Substitutions in a nanobody against a Nif11 domain-containing protein

The target is a Nif11 domain-containing protein from Lentisphaerota, possibly a single domain of it: MSKENIVLFYAHLERDPELRRKAMSFREIYEKQEDVIDAFINFAGKLGYEFTFREFMEHMYSQARERE

The starting nanobody, numbered sequentially rather than by an antibody scheme, is: QVQLVESGGGSVQAGGSLRLSCAASGTTLSEYNLGWFRQAPGKEREGVAALISLIRATYYADSVKGRFTVSLDNAKNTVYLQMNSLKPEDTALYYCAAIRYHRSPSGPFIGVSYWGQGTQVTVSA

Folding the sequences together gives this model.
Amino acid sequence: MSKENIVLFYAHLERDPELRRKAMSFREIYEKQEDVIDAFINFAGKLGYEFTFREFMEHMYSQARERE
Amino acid sequence: QVQLVESGGGSVQAGGSLRLSCAASGTTLSEYNLGWFRQAPGKEREGVAALISLIRATYYADSVKGRFTVSLDNAKNTVYLQMNSLKPEDTALYYCAAIRYHRSPSGPFIGVSYWGQGTQVTVSA
């Protein structure tokens, strides 16, 4: 499930500061937001965490349903 | 102690503009994914706009794309939602949220760390 991959990707970035810095570097490398997003998604996929940006955003938005 | 305080809501005629602010104290917003959400009476809360801090990318719901803009002022520790060309269907209570990765004994997750209390936006035809 893409939700699980998203969480596992973030967990990997937390335990590996060099990977986190690389993920953060894309916005400095690419001028267009679309290119930054593509690089981020491809980077995650190469590490074994497959998801689309739409799925990523849908996961973030799903948190609103549990406001308590 | 962390606090998110929204402001800038109000009543406006269709076609008008409003700028919502969400000022944070007790934490640094640049460390979070930032979202604006809204809830109209009798409807489920929905995501409107987001800023993904890791990559500084913005994302918008289709219903607001091209009309709303999210931005972060790091110096003021405040996230904004600029709302242009407002429509009656934009009428809702608007919330800001700080979202990040969490460790927990039951496993890691991504979730809302803090919610604001909300600010009302009312758009008249």

All structures and outcomes here are computed, and none has experimental confirmation.

Trial 1 makes L54M, I55L and P108Y. The short version: likely better binding. In CDR2, Met54 keeps target Met24 and Phe40, trades Ala23 for Leu13 and Arg20, and forms a backbone hydrogen bond to Arg27. Leu55 adds target Ile37 to Val36 and Phe40, while Tyr108 in CDR3 loses proline's contact with target Val7. Fuller hydrophobic packing may help, but the pose also shifts. This variant becomes the reference.

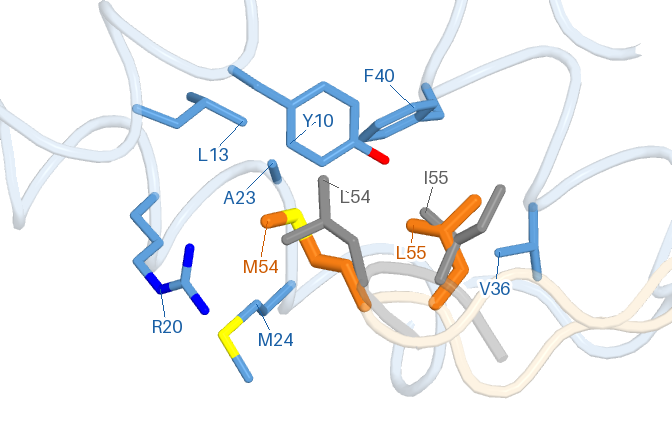
L54M and I55L near target Met24, Val36 and Phe40, with old side chains gray, new ones orange and target residues blue. Here and below, any dashes link polar atoms that lie close in one sampled model; the text follows the consensus of the predictions, so the two can differ.

Trial 2 makes M54L and Y108R, and the grip on the target is predicted to tighten. Leu54 keeps target Arg20, Met24 and Phe40 but gives up Leu13 and the Arg27 bond. Neither residue at binder position 108 engages the target consistently, so these contacts leave the gain unexplained. Both substitutions enter the reference.

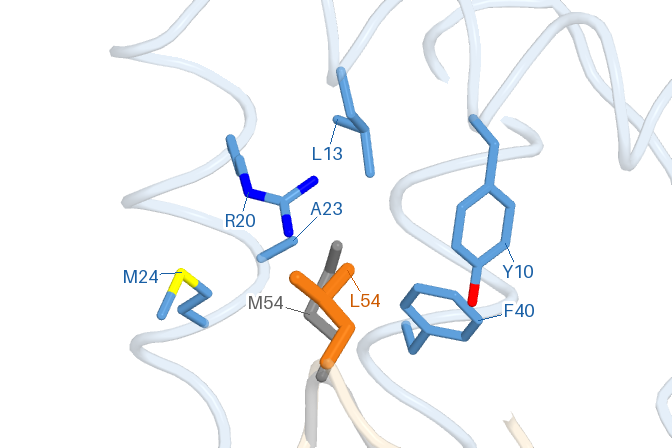
M54L near target Arg20, Met24 and Phe40.

Trial 3, with I52K, A97Y and Y101W, gives a far worse predicted binder than the reference. The model cannot place it reliably. Binder Ile52 had rested against target Ile37, Phe53 and Phe56, where a charge is probably costly. Larger side chains could also crowd target Tyr61 at binder position 97, and target Tyr10 and His59 at position 101.

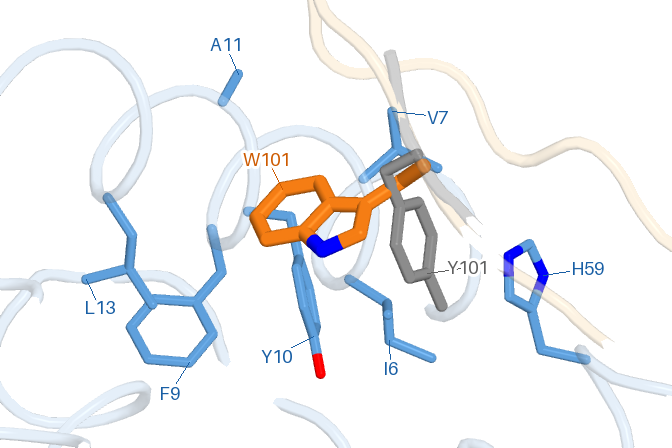
Y101W, laid onto the earlier pose, near target Tyr10 and His59.

Trial 4 makes L54V, R56G and R103F. In short, binding is likely far worse. With the placement uncertain, only the old contacts offer clues. Valine may fall short of target Arg20, Met24 and Phe40, and phenylalanine cannot keep the salt bridge from binder Arg103 to target Glu14. Binder Arg56 had only grazed target Arg27 and Gln33.

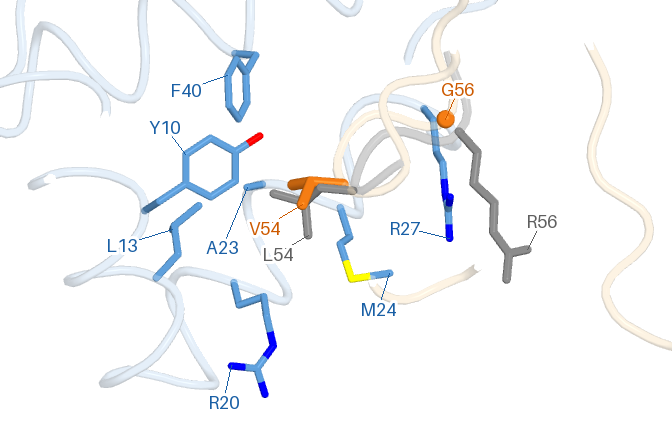
L54V and R56G near target Met24, Arg27 and Phe40.

Trial 5 makes L55I, T58V and G111A, and the modelled grip tightens. Ile55 retains target Val36, Ile37 and Phe40. Val58 keeps the bond to target Gln33, which runs through the binder's backbone and needs no hydroxyl. Ala111 turns a glancing contact with target Gln63 into packing, and binder Arg56 gains a hydrogen bond to the backbone of target Met24. No substitution can be credited alone, and all three enter the reference.

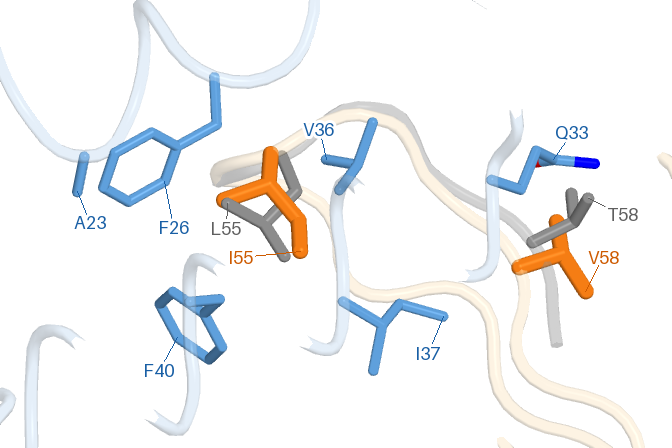
L55I and T58V near target Gln33, Val36, Ile37 and Phe40.

Trial 6, with I52R, Y59S and A111V, is expected to bind far worse than the reference. No dependable pose emerges. Arginine brings charge to a site lined by target Phe40, Phe53 and Phe56, serine removes the ring that covered target Ile37 and Phe53, and valine adds bulk beside target Gln63. Any of these could be responsible.

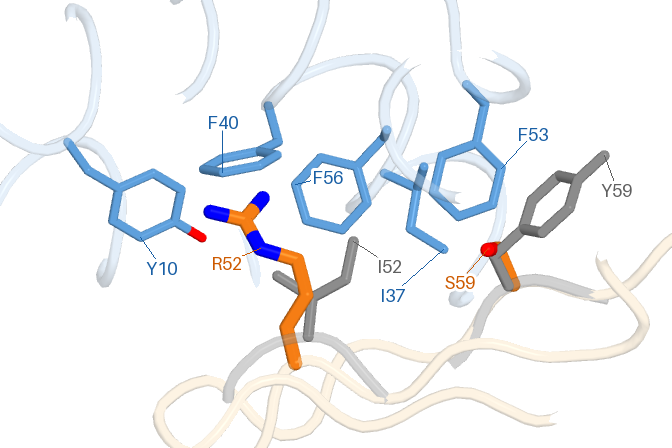
I52R and Y59S, laid onto the earlier pose, near target Ile37, Phe40, Phe53 and Phe56.

Trial 7 makes N33S, L54I and Y114W. The short version: likely worse binding. In CDR1, the shorter Ser33 loses asparagine's hydrogen bond to target Tyr10, and Trp114 leaves target Arg65 and Glu66. These losses seem to outweigh Ile54's added contact with target Tyr10 and Phe40.

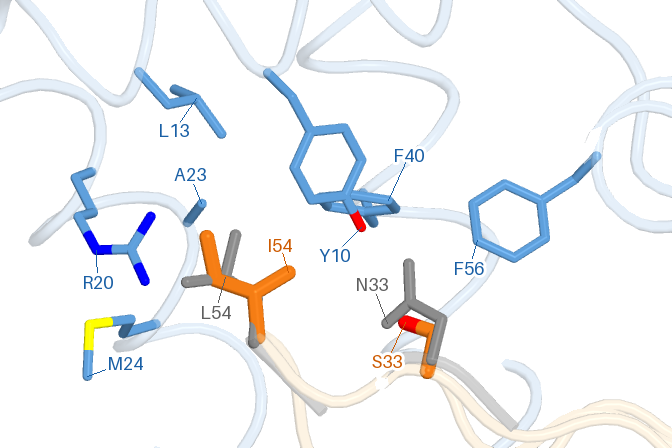
L54I and N33S near target Tyr10, Met24 and Phe40.

Trial 8 makes L34R, I52T and R56Y, and the predicted grip loosens sharply. Thr52, smaller and more polar, loses target Phe53. Tyr56 still leans on target Arg27 but lacks arginine's hydrogen bonds to Met24 and Arg27 and its salt bridge with Glu28. Binder position 34 only brushes target Met60 either way.

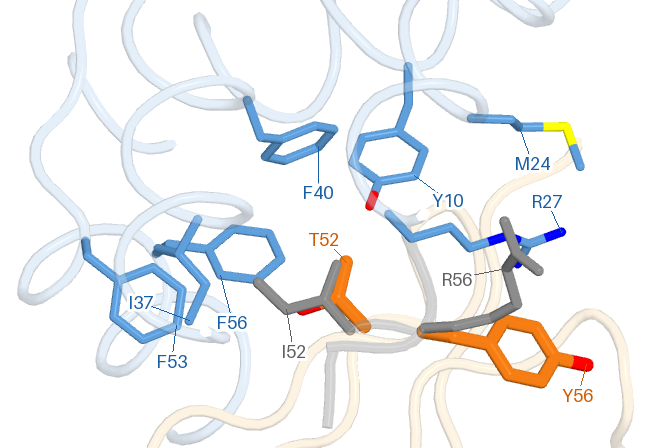
I52T and R56Y near target Arg27, Phe40, Phe53 and Phe56.

Trial 9, with A57L and I110V, gives a far worse computed binder than the reference. Leu57 adds target Gln33 to Val36 and Ile37, while Val110 loses a faint contact with target Val7. The pose moves, separating binder Phe37 from target Met57 and Met60, and binder Asn33 loses its bond to target Tyr10. Leucine may be too bulky for alanine's place.

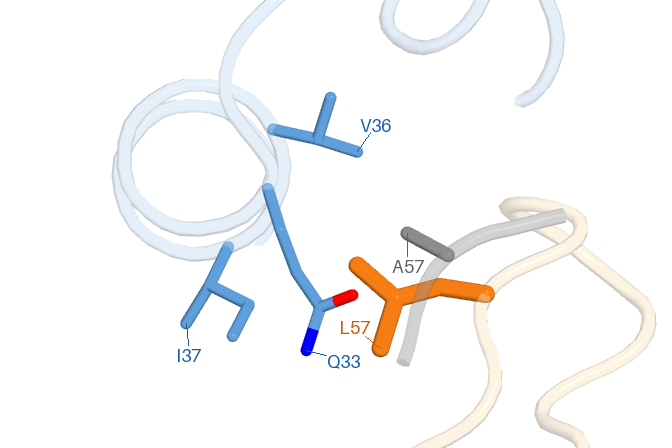
A57L near target Gln33, Val36 and Ile37.

Trial 10 makes R56Q, Y101Q and F109L. In brief, binding is likely worse. Neutral Gln56 stays against target Arg27 but loses the Glu28 salt bridge and arginine's hydrogen bonds. Gln101 only skims target Tyr10 and His59, where tyrosine had packed and hydrogen-bonded respectively. Leu109 keeps target Ala11 but loses Tyr10 and Glu14, suggesting that the broad ring covers this helix better.

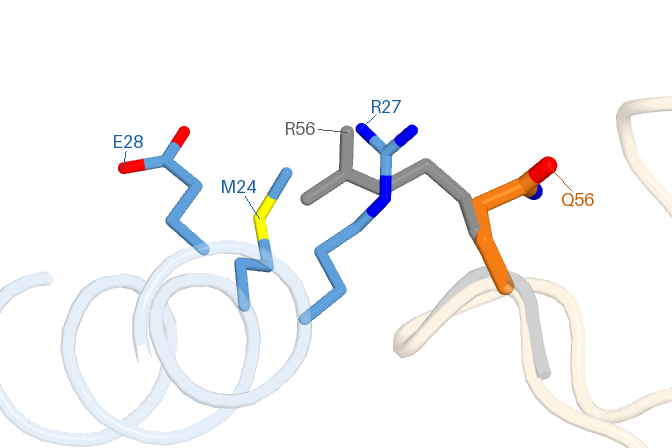
R56Q near target Met24, Arg27 and Glu28.

Trial 11 makes I55T, Y59F and F109I, and the modelled grip loosens considerably. Thr55 brings a hydroxyl to a hydrophobic patch and loses target Ile37, while Ile109 loses target Tyr10. Phe59 keeps target Ile37 and Phe53 and adds Ile41, so the contacts point more toward the other two substitutions.

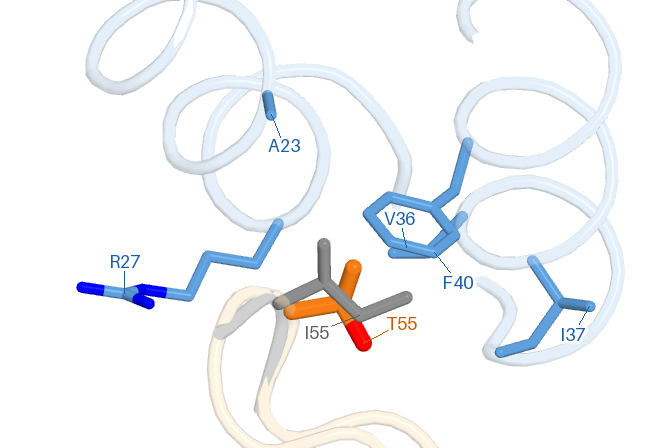
I55T near target Val36, Ile37 and Phe40.

Trial 12, with G35S, Y59F and Y101V, is predicted to bind far worse than the reference. Ser35 and Phe59 keep their predecessors' contacts. Val101 meets target Val7 and Tyr10 but cannot hydrogen-bond to His59, and binder Arg103 loses its salt bridge with target Glu14. A loosened CDR3 is one plausible explanation.

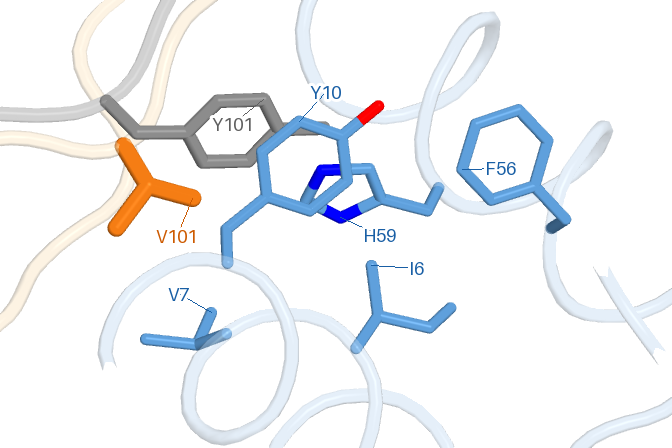
Y101V near target Val7, Tyr10 and His59.

Trial 13 makes L34F, Y101F and R103K. The short version: likely far worse binding. Phe34 remains marginal at target Met60. Phe101 lies against target Ile6, Val7, Tyr10 and His59 but has no hydroxyl for the His59 bond. Lys103 keeps the charge yet loses target Glu14, perhaps for lack of arginine's reach.

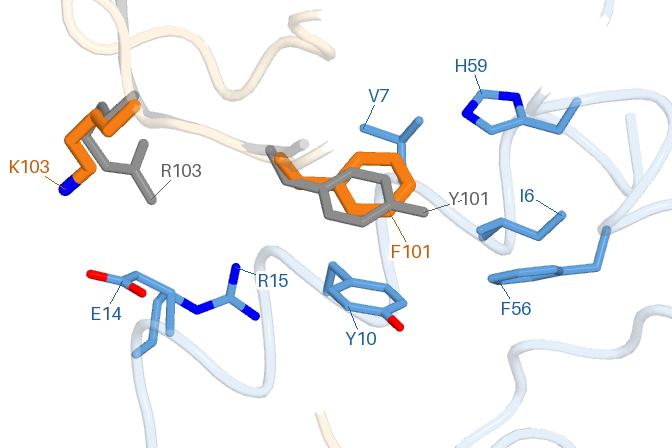
Y101F and R103K near target Tyr10, Glu14 and His59.

Trial 14 makes Y101F and R103Y, and the computed grip weakens greatly. Phe101 again trades the target His59 bond for wider packing, and Tyr103 touches target Glu14 without a salt bridge. Removing the repulsion between binder Arg103 and target Arg15 apparently does not make up for these losses.

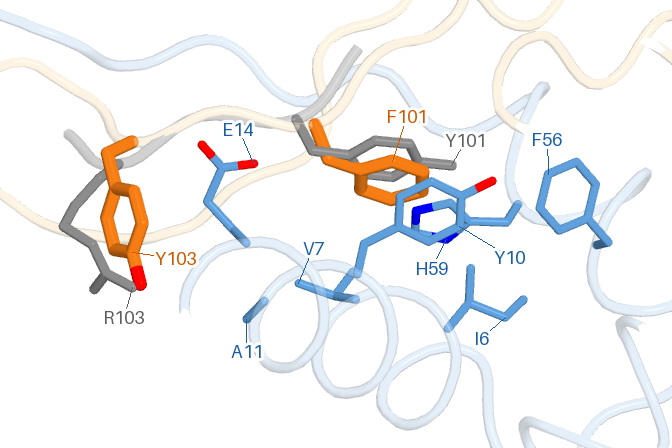
Y101F and R103Y near target Tyr10, Glu14 and His59.

Trial 15, with Y59D and R103S, gives a worse predicted binder than the reference. In a shifted pose, Asp59 leaves target Ile37 and Phe53, touches Met57, forms a salt bridge with Arg54 and hydrogen-bonds to Tyr61. Ser103 holds target Glu14 through hydrogen bonds instead of a salt bridge. The new polar contacts seem not to repay the lost packing, which includes binder Phe37 against target Met57 and Met60.

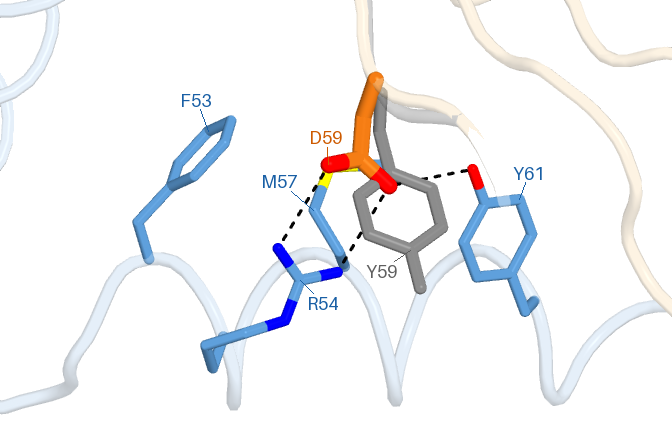
Y59D, with the old binder laid onto the new pose, near target Phe53, Arg54 and Tyr61.

Trial 16 makes V58Y, Y59L and Y114A. In short, binding is likely far worse. Tyr58 preserves the backbone bond to target Gln33, and Leu59 still meets target Ile37 and Phe53. Ala114 is too short to keep target Arg65 and Glu66, and neighboring binder Ser113 loses its bond to the backbone of target Met60, which may explain part of the drop.

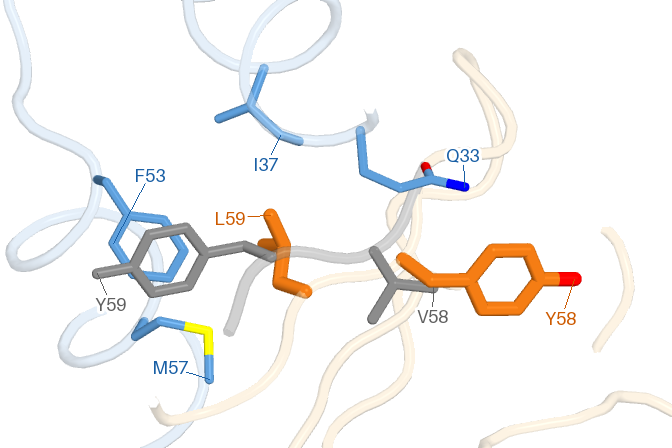
Y59L and V58Y near target Gln33, Ile37 and Phe53.

The best design is the trial 5 variant, which carries T58V, P108R and G111A relative to the start. It is predicted to bind far better than the start, with a confidently modelled interface. Its sequence is: QVQLVESGGGSVQAGGSLRLSCAASGTTLSEYNLGWFRQAPGKEREGVAALISLIRAVYYADSVKGRFTVSLDNAKNTVYLQMNSLKPEDTALYYCAAIRYHRSPSGRFIAVSYWGQGTQVTVSA

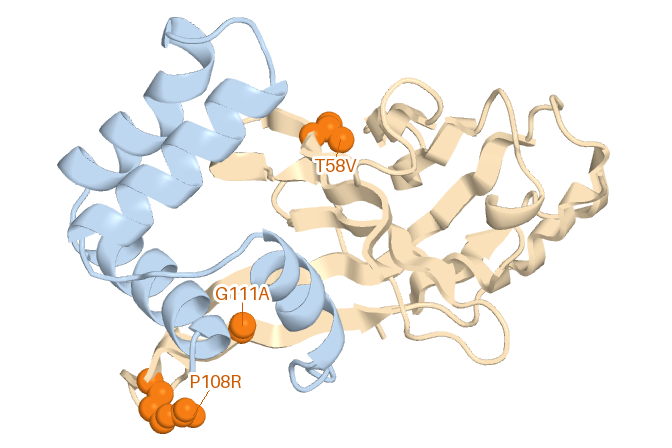
The final complex, with the target pale blue, the binder pale orange and side chains that differ from the start as orange spheres.

The predictions favor a hydrophobic CDR2, with Ile52 against target Phe40, Phe53 and Phe56, Leu54 against Arg20 and Met24, Ile55 and a small Ala57 against Val36 and Ile37, and Tyr59 over Ile37 and Phe53. Binder Arg56 supplies the charge for target Glu28, and the backbone of Val58 bonds to target Gln33. The binder's framework contributes too, with Phe37 on target Met57 and Met60, and Trp115 on target Tyr61 and Arg65.

Along the target's first helix, the predictions favor aromatic Tyr101 and Phe109 against Tyr10, with Asn33 hydrogen-bonding to it and Arg103 paired with Glu14. The hydroxyl of binder Tyr101 appears useful for target His59. Near the target's tail, a small Ala111 suits Gln63, and Tyr114 suits Arg65 and Glu66.

The predictions disfavor charged or polar side chains at binder positions 52 and 55, added bulk at 57, and replacing Arg56, Tyr59, Tyr101, Arg103, Phe109 or Tyr114, even with close relatives. Because every trial combines substitutions, these preferences remain inferences.